The surface this nanobody covers is a shallow, mostly greasy patch formed by two neighbouring helices of the target, with polar and charged residues around its rim. The target is an anti-sigma factor antagonist from Anaeromicrobium, and the sequence shown may be one domain of the full protein. Both the structures and the outcomes described here are computed, and no experiment stands behind them.

Target sequence: MSLDISYKNAGEEWIVYLSGEIDIYTANKFKETLHELSNQRIKDIKLECTNLTYMDSTGFGVLIGALKKLKAQNKNIIIENPGTNILKLLKITGLDKVFVIK
Starting nanobody sequence: EVQLQASGGGLVQAGGSLRLSCAASGRIDGSAISAWFRQAPGKEREFVTAISESGRRTSYTDSVKGRFTISRDNAKNTVYLEMNSLKPEDTAVYYCATFVIYYDESGNPVDFDEYWGQGTQVTVSS

The predicted pose of the binder on its target:
């Protein structure tokens, strides 16, 4: 399982490009990246998911943890272009009302 | 620890029917969504259907609407998938899953669990 992460500072938001899979083997890399961005500056985090092929509960747990920190400053996590399976999971669990889906 | 056991798969001719079962051992605390996914050879696992803990809300992928019915029997801790008018494209390993979101007193999510069964093979011949 592999995950490639890149990001850029887009002024009012962080844009995080995800490629590959988020699971128990890659979740720490994902968590550390989001933690580092929030330590630099708390602002909206946009996850670009076009190339994200898989995310399980470890990935969603990372997102839930990161969101708590952002919500304290009225900031959000935006999930952009989720794949069909990820989008369905967000909808059936109600997490589509917790995160901003685009 | 919660374990899910899927069963009821088999070989059936096109147009036939099968009933899958997903029995849970152990307790799932809180509200849970139960679901079926399937994976055909060489394809990604795809969502098929889901049912709320109460059984009042269901969701189906378009390709199975009108043919598949999800239900649950909470007294038996079991979720069912009735599959009718089966087609060769329904051939796959079918997995049951349960998803649980935990909320704090303020209504904020604080954790997310998922549990998966081993899967049961459904083969539809023409």
């Amino acid at each position: 399982m592999s995950l490639d992460i890149s990001y850029k500072n887009a002024g009012e938001e962080w844009i995080v490009y995800l490629s590959g899979e988020i699971d128990i083997y890659t979740a720490n890399k994902f968590k550390e990246t989001l933690h580092e961005l929030s330590n630099q500056r708390i602002k909206d985090i946009k996850l670009e998911c076009t190339n994200l092929t898989y995310m399980d509960s470890t990935g969603f747990g990372v997102l839930i943890g990161a969101l708590k920190k952002l919500k304290a400053q009225n900031k959000n996590i935006i999930i952009e272009n989720p794949g069909t399976n990820i989008l369905k999971l967000l909808k059936i669990t109600g997490l589509d009302k917790v995160f901003v889906i685009k | 620890e919660v374990q899910l056991q899927a069963s009821g798969g088999g070989l059936v001719q096109a147009g036939g029917s099968l009933r899958l079962s997903c029995a849970a051992s152990g307790r799932i605390d809180g509200s849970a969504i139960s679901a079926w996914f399937r994976q055909a050879p060489g394809k990604e696992r795809e969502f098929v259907t889901a049912i709320s803990e109460s059984g009042r809300r269901t969701s189906y992928t378009d390709s199975v609407k009108g043919r598949f019915t999800i239900s649950r029997d909470n007294a038996k801790n079991t979720v069912y998938l009735e599959m009718n008018s089966l087609k060769p494209e329904d051939t796959a390993v079918y997995y049951c899953a349960t998803f649980v979101i935990y909320y704090d007193e303020s209504g904020n999510p604080v954790d997310f669990d998922e549990y998966w069964g081993q899967g049961t093979q459904v083969t539809v011949s023409s």

Numbers run sequentially along each chain as shown, not by an antibody numbering scheme. On the target, the greasy part of the site comprises F60, I64, L89, I92, L95 and V98. S57, T58, N85 and T93 add polar groups, K88 and K91 bring positive charge, and D56 and E21 bring negative charge.

The starting nanobody, which serves as the first reference, reaches this patch mainly with CDR3. There, F99 rests on target L89, I101 on T93 and L95, P109 on I64 and V98, and F112 on S57, F60 and T93. Next to them, E114 hydrogen-bonds to S57, both to its side chain and to its backbone, but its negative charge lies close to that of target D56. I33 in CDR1 and A50 in CDR2 both contact I92. The framework residues R45 and F47 hydrogen-bond to N85 through their own backbones, and F47 also lies against K88.

The first candidate carries two changes in CDR3, P109S and F112L. It ranks far lower than the reference, which stays as it is. In the reference, P109 covers I64 and V98 while F112 covers S57, F60 and T93; with both replaced, the model finds no placement it trusts for either new residue. Small, polar serine is probably a poor partner for the greasy I64 and V98, though the pair of changes can't be separated here.

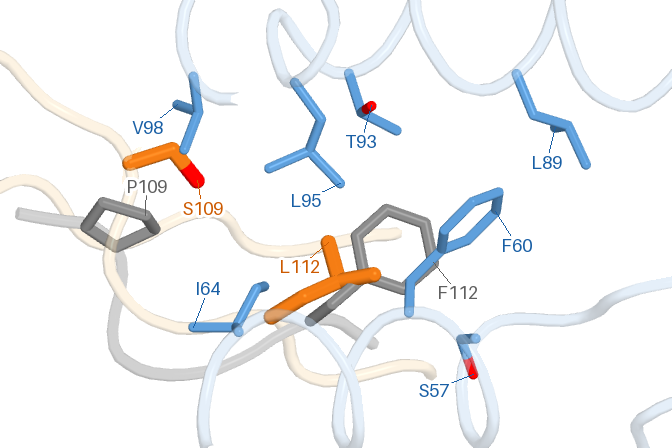
Close-up of P109S and F112L, with the old side chains in gray, the new ones in orange and target residues S57, F60, I64, L89, T93, L95 and V98 in blue. The close-ups each come from a single predicted structure, whose polar contacts are dashed; the text goes by what most predictions agree on, which may be fewer bonds.

Next come I101P and Y103F, again in CDR3. This candidate underperforms badly in silico, and the reference is kept. I101 lies against T93 and L95, whereas Y103 only grazes T93, and neither replacement is placed with confidence. Since I101 has more contact to lose, a likely reason is that proline, with its rigid ring, cannot fill the space of isoleucine's flexible side chain.

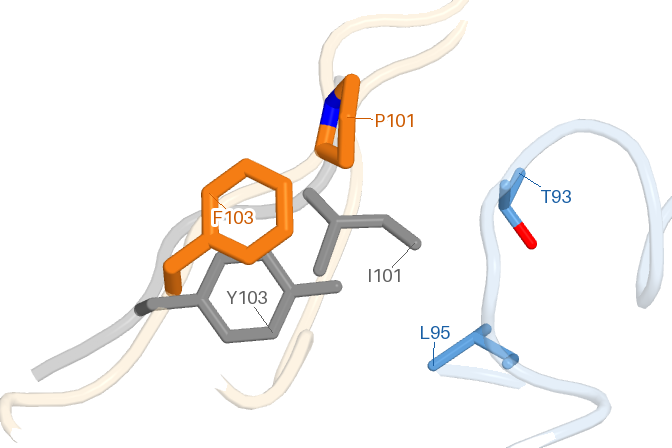
Close-up of I101P and Y103F, with target residues T93 and L95.

Another candidate combines F99L with V110Y. Its predicted affinity is about level with the reference, so the reference does not change. The binder shifts on the target. L99 has only a light touch on L89, where F99 had a firm one, and Y110 stays at the edge of I64, just as V110 did. The framework gives up the backbone hydrogen bonds from R45 and F47 to N85, and F47 leaves K88. In return, D62 forms a salt bridge with K88, Y60 hydrogen-bonds to K88 through its backbone, and I33 reaches T93. The new contacts with K88 may offset what is lost around N85 and L89.

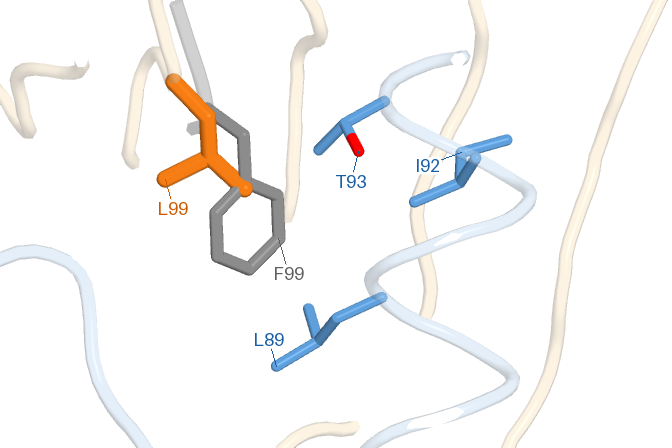
Close-up of F99L, with target residues L89, I92 and T93.

The candidate after that pairs Y103G with F112L. It ranks lower than the reference and is not carried forward. Y103 contributes only a slight contact with T93, while F112 spans S57, F60 and T93, and the model is not sure where either new residue goes. Leucine is greasy too, but it is smaller than phenylalanine and lacks the flat ring, so it may cover this part of the patch less well.

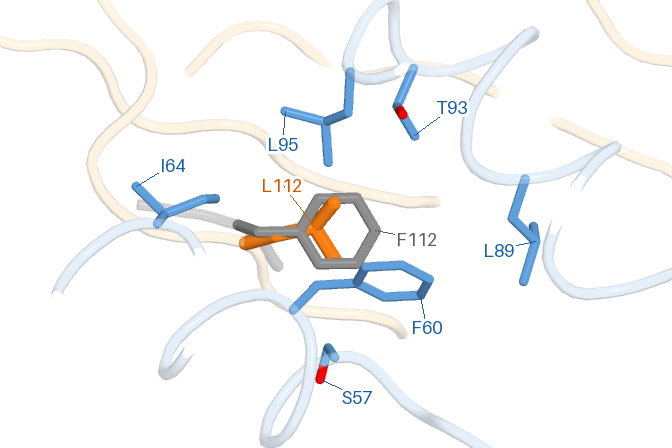
Close-up of F112L, with target residues S57, F60, I64, L89, T93 and L95.

I33L in CDR1 and F99W in CDR3 are tested together. The modelled interaction gets weaker, and the reference holds. I33 rests on I92 and F99 on L89, but neither replacement gets a reliable position. Tryptophan is bulkier than phenylalanine and may not fit beside L89; the part played by I33L can't be told apart.

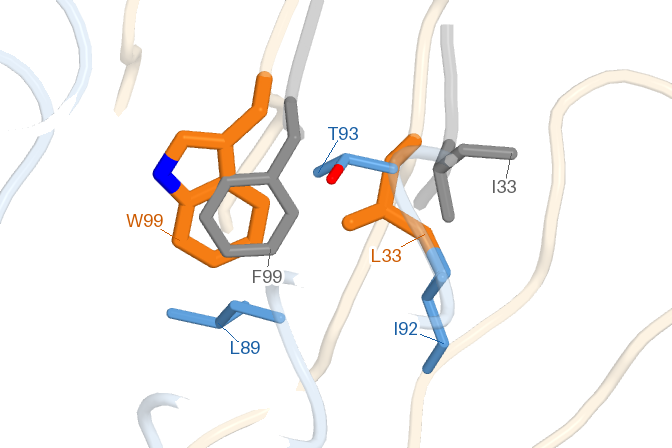
Close-up of I33L and F99W, with target residues L89, I92 and T93.

A single change, D111G, makes up the following candidate. It outperforms the reference in silico and replaces it, so G111 is carried forward. D111 sits at the margin of the interface, only just in reach of I64, and G111 is no closer. The direct contact therefore doesn't explain the gain. One possibility is that losing a negative charge beside a greasy patch helps, but this is only an inference.

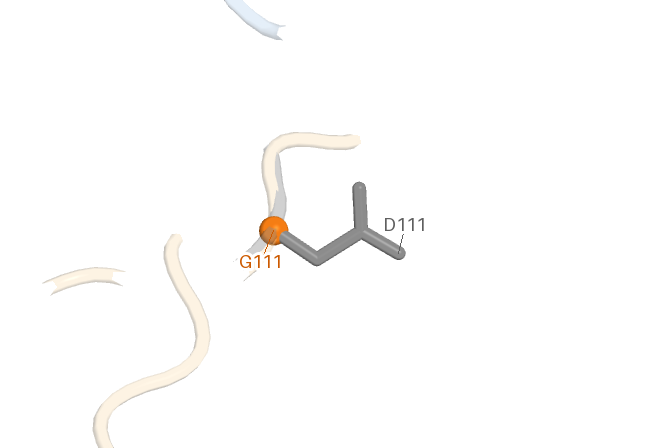
Close-up of D111G, where no target residue is close enough to be drawn.

On this new reference, D113Y and E114Q are introduced side by side. The candidate ranks lower, and the reference remains. Residue 113 does little either way, with aspartate and tyrosine both just brushing S57. Q114 still lies against D56 and S57 and no longer sets a negative charge beside D56, but the hydrogen bonds that E114 makes to S57 are gone. Losing those bonds may cost more than easing the repulsion gains.

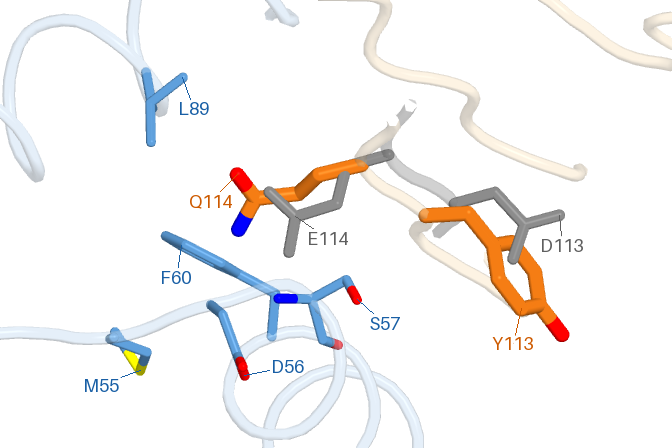
Close-up of D113Y and E114Q, with target residues M55, D56, S57, F60 and L89.

F99P and E114Q form the next pair. Predicted affinity drops sharply, and the reference is retained. In this reference F99 contacts I92 and T93 as well as L89, and E114 holds S57 while crowding D56. The model trusts no position for P99 or Q114. Proline is much smaller than phenylalanine and probably leaves part of the L89, I92 and T93 surface uncovered.

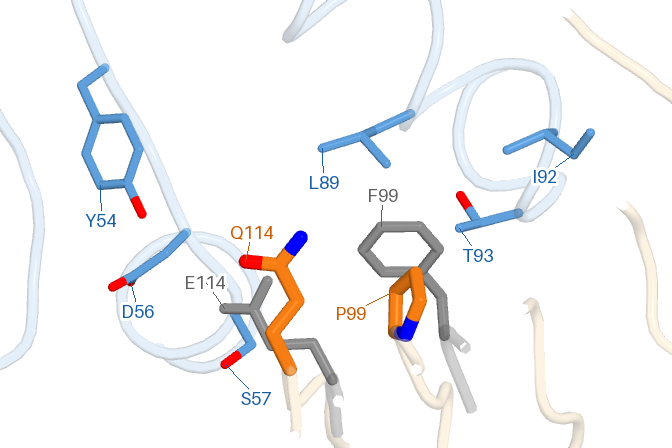
Close-up of F99P and E114Q, with target residues Y54, D56, S57, L89, I92 and T93.

Then S59G in CDR2 is joined with F112W in CDR3. The result is a far lower ranking, with the reference unchanged. S59 hydrogen-bonds to K88, and F112 now spreads over S57, F60, L89, T93 and L95. Neither new residue is placed with confidence. Glycine has no side chain with which to replace the serine's hydrogen bond, and that may be part of the problem, though F112W could weigh as much or more.

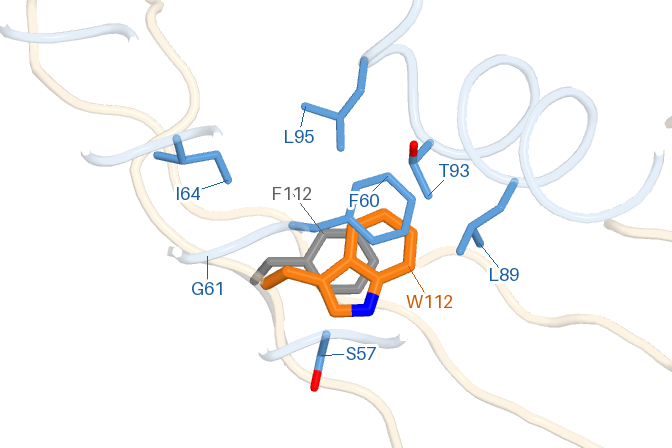
Close-up of F112W, the variant laid onto the earlier design's pose, with target residues S57, F60, G61, I64, L89, T93 and L95.

F99L returns, this time with Y103R. This candidate underperforms the reference in silico and is set aside. R103 gains a hydrogen bond to the backbone of T93, but L99 retains only a light contact with L89 and loses I92 and T93. Elsewhere, R45 loses its backbone hydrogen bond to N85, F112 moves off L95, and F47 trades I92 for N85 and L89. E44 also comes close to E21, which has the same charge. The smaller leucine probably gives up more contact than the arginine's single bond returns.

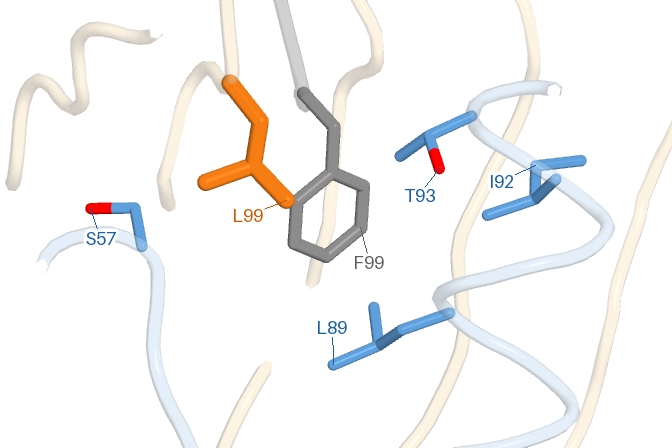
Close-up of F99L, with target residues S57, L89, I92 and T93.

F112L is also tried again, now beside D113N. Predicted affinity falls a long way, and the reference stands. F112 has broad contact across S57, F60, L89, T93 and L95, whereas D113 merely skims S57. The model can't settle either replacement. Leucine's smaller surface again seems the likelier source of trouble, since position 113 has so little contact to lose.

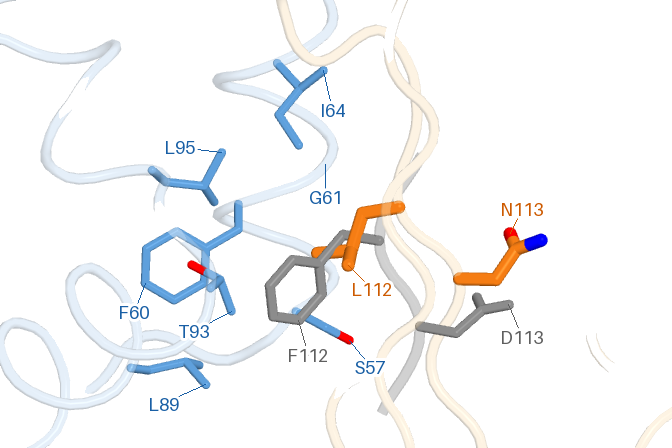
Close-up of F112L and D113N, with target residues S57, F60, G61, I64, L89, T93 and L95.

The next candidate trims two greasy CDR3 residues, with F99M and I101V. It ranks lower, so the reference is kept. M99 stays on L89 but leaves I92 and T93, and V101 stays on L95 but leaves T93. New contacts appear from I33 to T93, F37 to L89 and F47 to N85, while R45 loses its backbone hydrogen bond to N85 and F47 leaves I92. Valine is shorter than isoleucine, which fits its loss of T93, but the two changes share the blame.

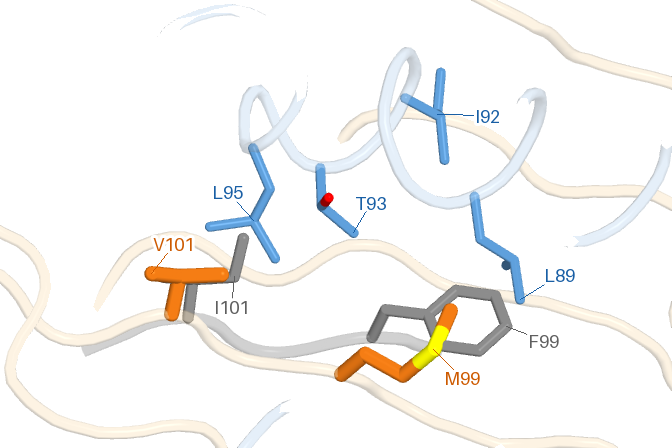
Close-up of F99M and I101V, with target residues L89, I92, T93 and L95.

F112A is examined alone. The modelled interaction becomes far weaker, and the reference stays in place. With no second change involved, the drop belongs to this position: F112 reaches S57, F60, L89, T93 and L95, and the model finds no trustworthy position for A112. Alanine is probably too small to fill the space of the phenylalanine ring while everything around it stays the same.

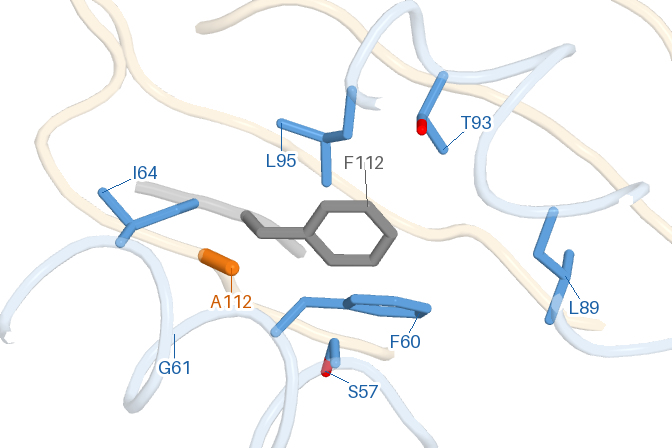
Close-up of F112A, with target residues S57, F60, G61, I64, L89, T93 and L95.

F112Y comes next, together with E114R. The candidate ranks far below the reference and is not adopted. Tyrosine keeps the aromatic ring, and arginine would bring a positive charge towards D56, yet neither is placed reliably. Arginine is considerably larger than glutamate and may simply not fit beside D56 and S57, although F112Y may be just as responsible.

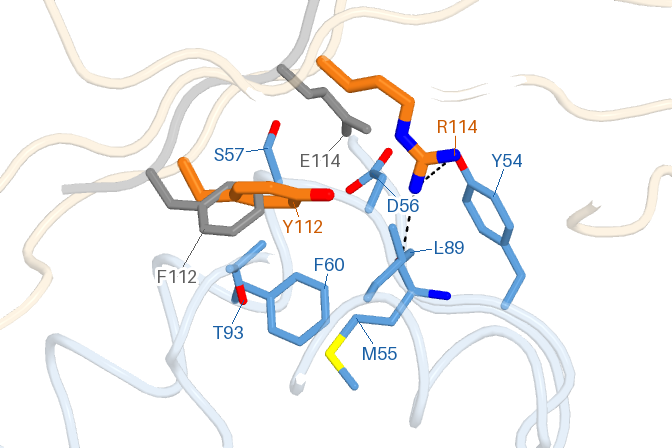
Close-up of F112Y and E114R, with target residues Y54, M55, D56, S57, F60, L89 and T93.

F112A is now combined with E114Q. This candidate ranks far higher than the reference and takes its place, so A112 and Q114 are both carried forward. A112 has only light contact with S57, G61 and I64. Q114 hydrogen-bonds to both S57 and T58, to their side chains and backbones alike, and also rests against them. I33 gains T93 and F37 gains Y54, while R45 loses its backbone hydrogen bond to N85, F47 leaves I92, and E44 comes near the like-charged E21. Neutral glutamine can hydrogen-bond without repelling D56, which may be what makes the small alanine workable. The gain belongs to the pair, since F112A fails on its own and E114Q has not been tried alone.

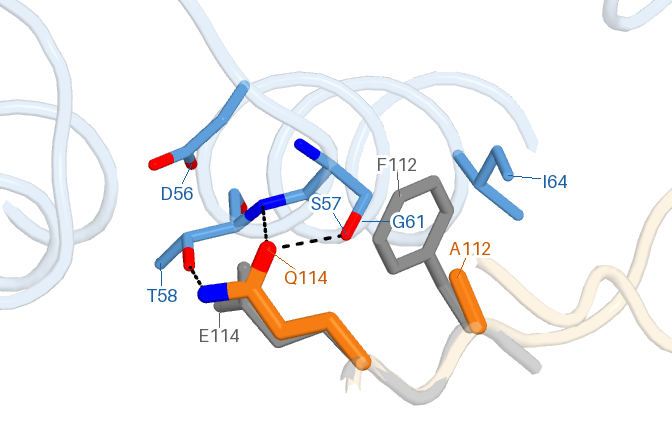
Close-up of F112A and E114Q, the old binder laid onto the new pose, with target residues D56, S57, T58, G61 and I64.

The following candidate adds I33V in CDR1 and F99P in CDR3. Its predicted affinity increases over the reference, and both changes are kept. V33 holds the same contacts with I92 and T93 that I33 had. F99 rests on S57 in this reference, and P99 instead has light contact with S57, L89 and T93. Q114 gains contact with D56 but loses its hydrogen bond to T58. These contacts don't clearly explain the gain. F99P did badly when F112 was still present, so the smaller A112 may leave the loop room to accept proline, but I33V could also contribute.

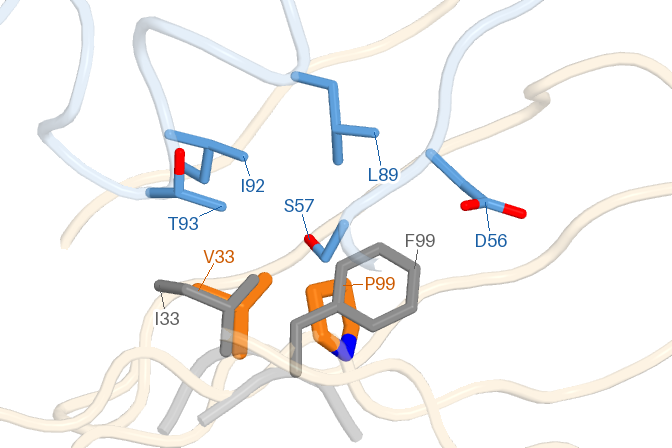
Close-up of I33V and F99P, with target residues D56, S57, L89, I92 and T93.

That candidate is the best of the run. It differs from the starting nanobody by I33V, F99P, D111G, F112A and E114Q, and it ranks far higher in silico.

Best nanobody sequence: EVQLQASGGGLVQAGGSLRLSCAASGRIDGSAVSAWFRQAPGKEREFVTAISESGRRTSYTDSVKGRFTISRDNAKNTVYLEMNSLKPEDTAVYYCATPVIYYDESGNPVGADQYWGQGTQVTVSS

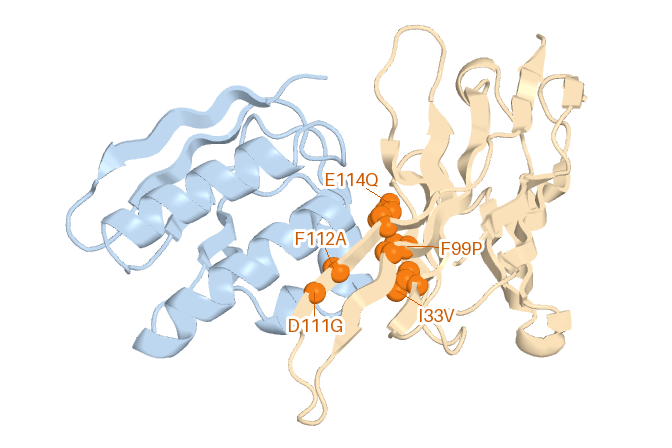
The whole final complex, with the target in pale blue, the binder in pale orange and the side chains that differ from the start shown as orange spheres.

What does this target want from a binder? The predictions favor compact, greasy side chains over the helical patch. In the best design, I101 covers T93 and L95, P109 covers I64 and V98, and V33 and A50 meet I92. Both replacements tried at I101 and the one tried at P109 came in losing pairs, so keeping these two residues is the safer choice, not a proven need.

Beside D56 and S57, the predictions favor a neutral side chain that can hydrogen-bond. Q114 does this in the best design, but it appears in losing pairs as well, so it depends on its neighbours. Position 112 is the clearest case of that dependence. With E114 in place, every replacement tried for F112 ranks lower, whereas alanine together with Q114 ranks far higher. The two positions are best designed together. Position 99 also depends on its surroundings, as proline is favored only in the candidate that already has A112 and also carries V33.

Around the rim, the framework helps. D62 pairs its negative charge with K88, T61 hydrogen-bonds to N85, and R57 hydrogen-bonds to the backbone of K91. The predictions give reason to avoid polar serine over I64 and V98, to be wary of placing negative charge near D56, and to leave F112 alone unless position 114 changes too. One weakness may remain even in the best design: E44 hydrogen-bonds to T53 but sits close to the like-charged E21.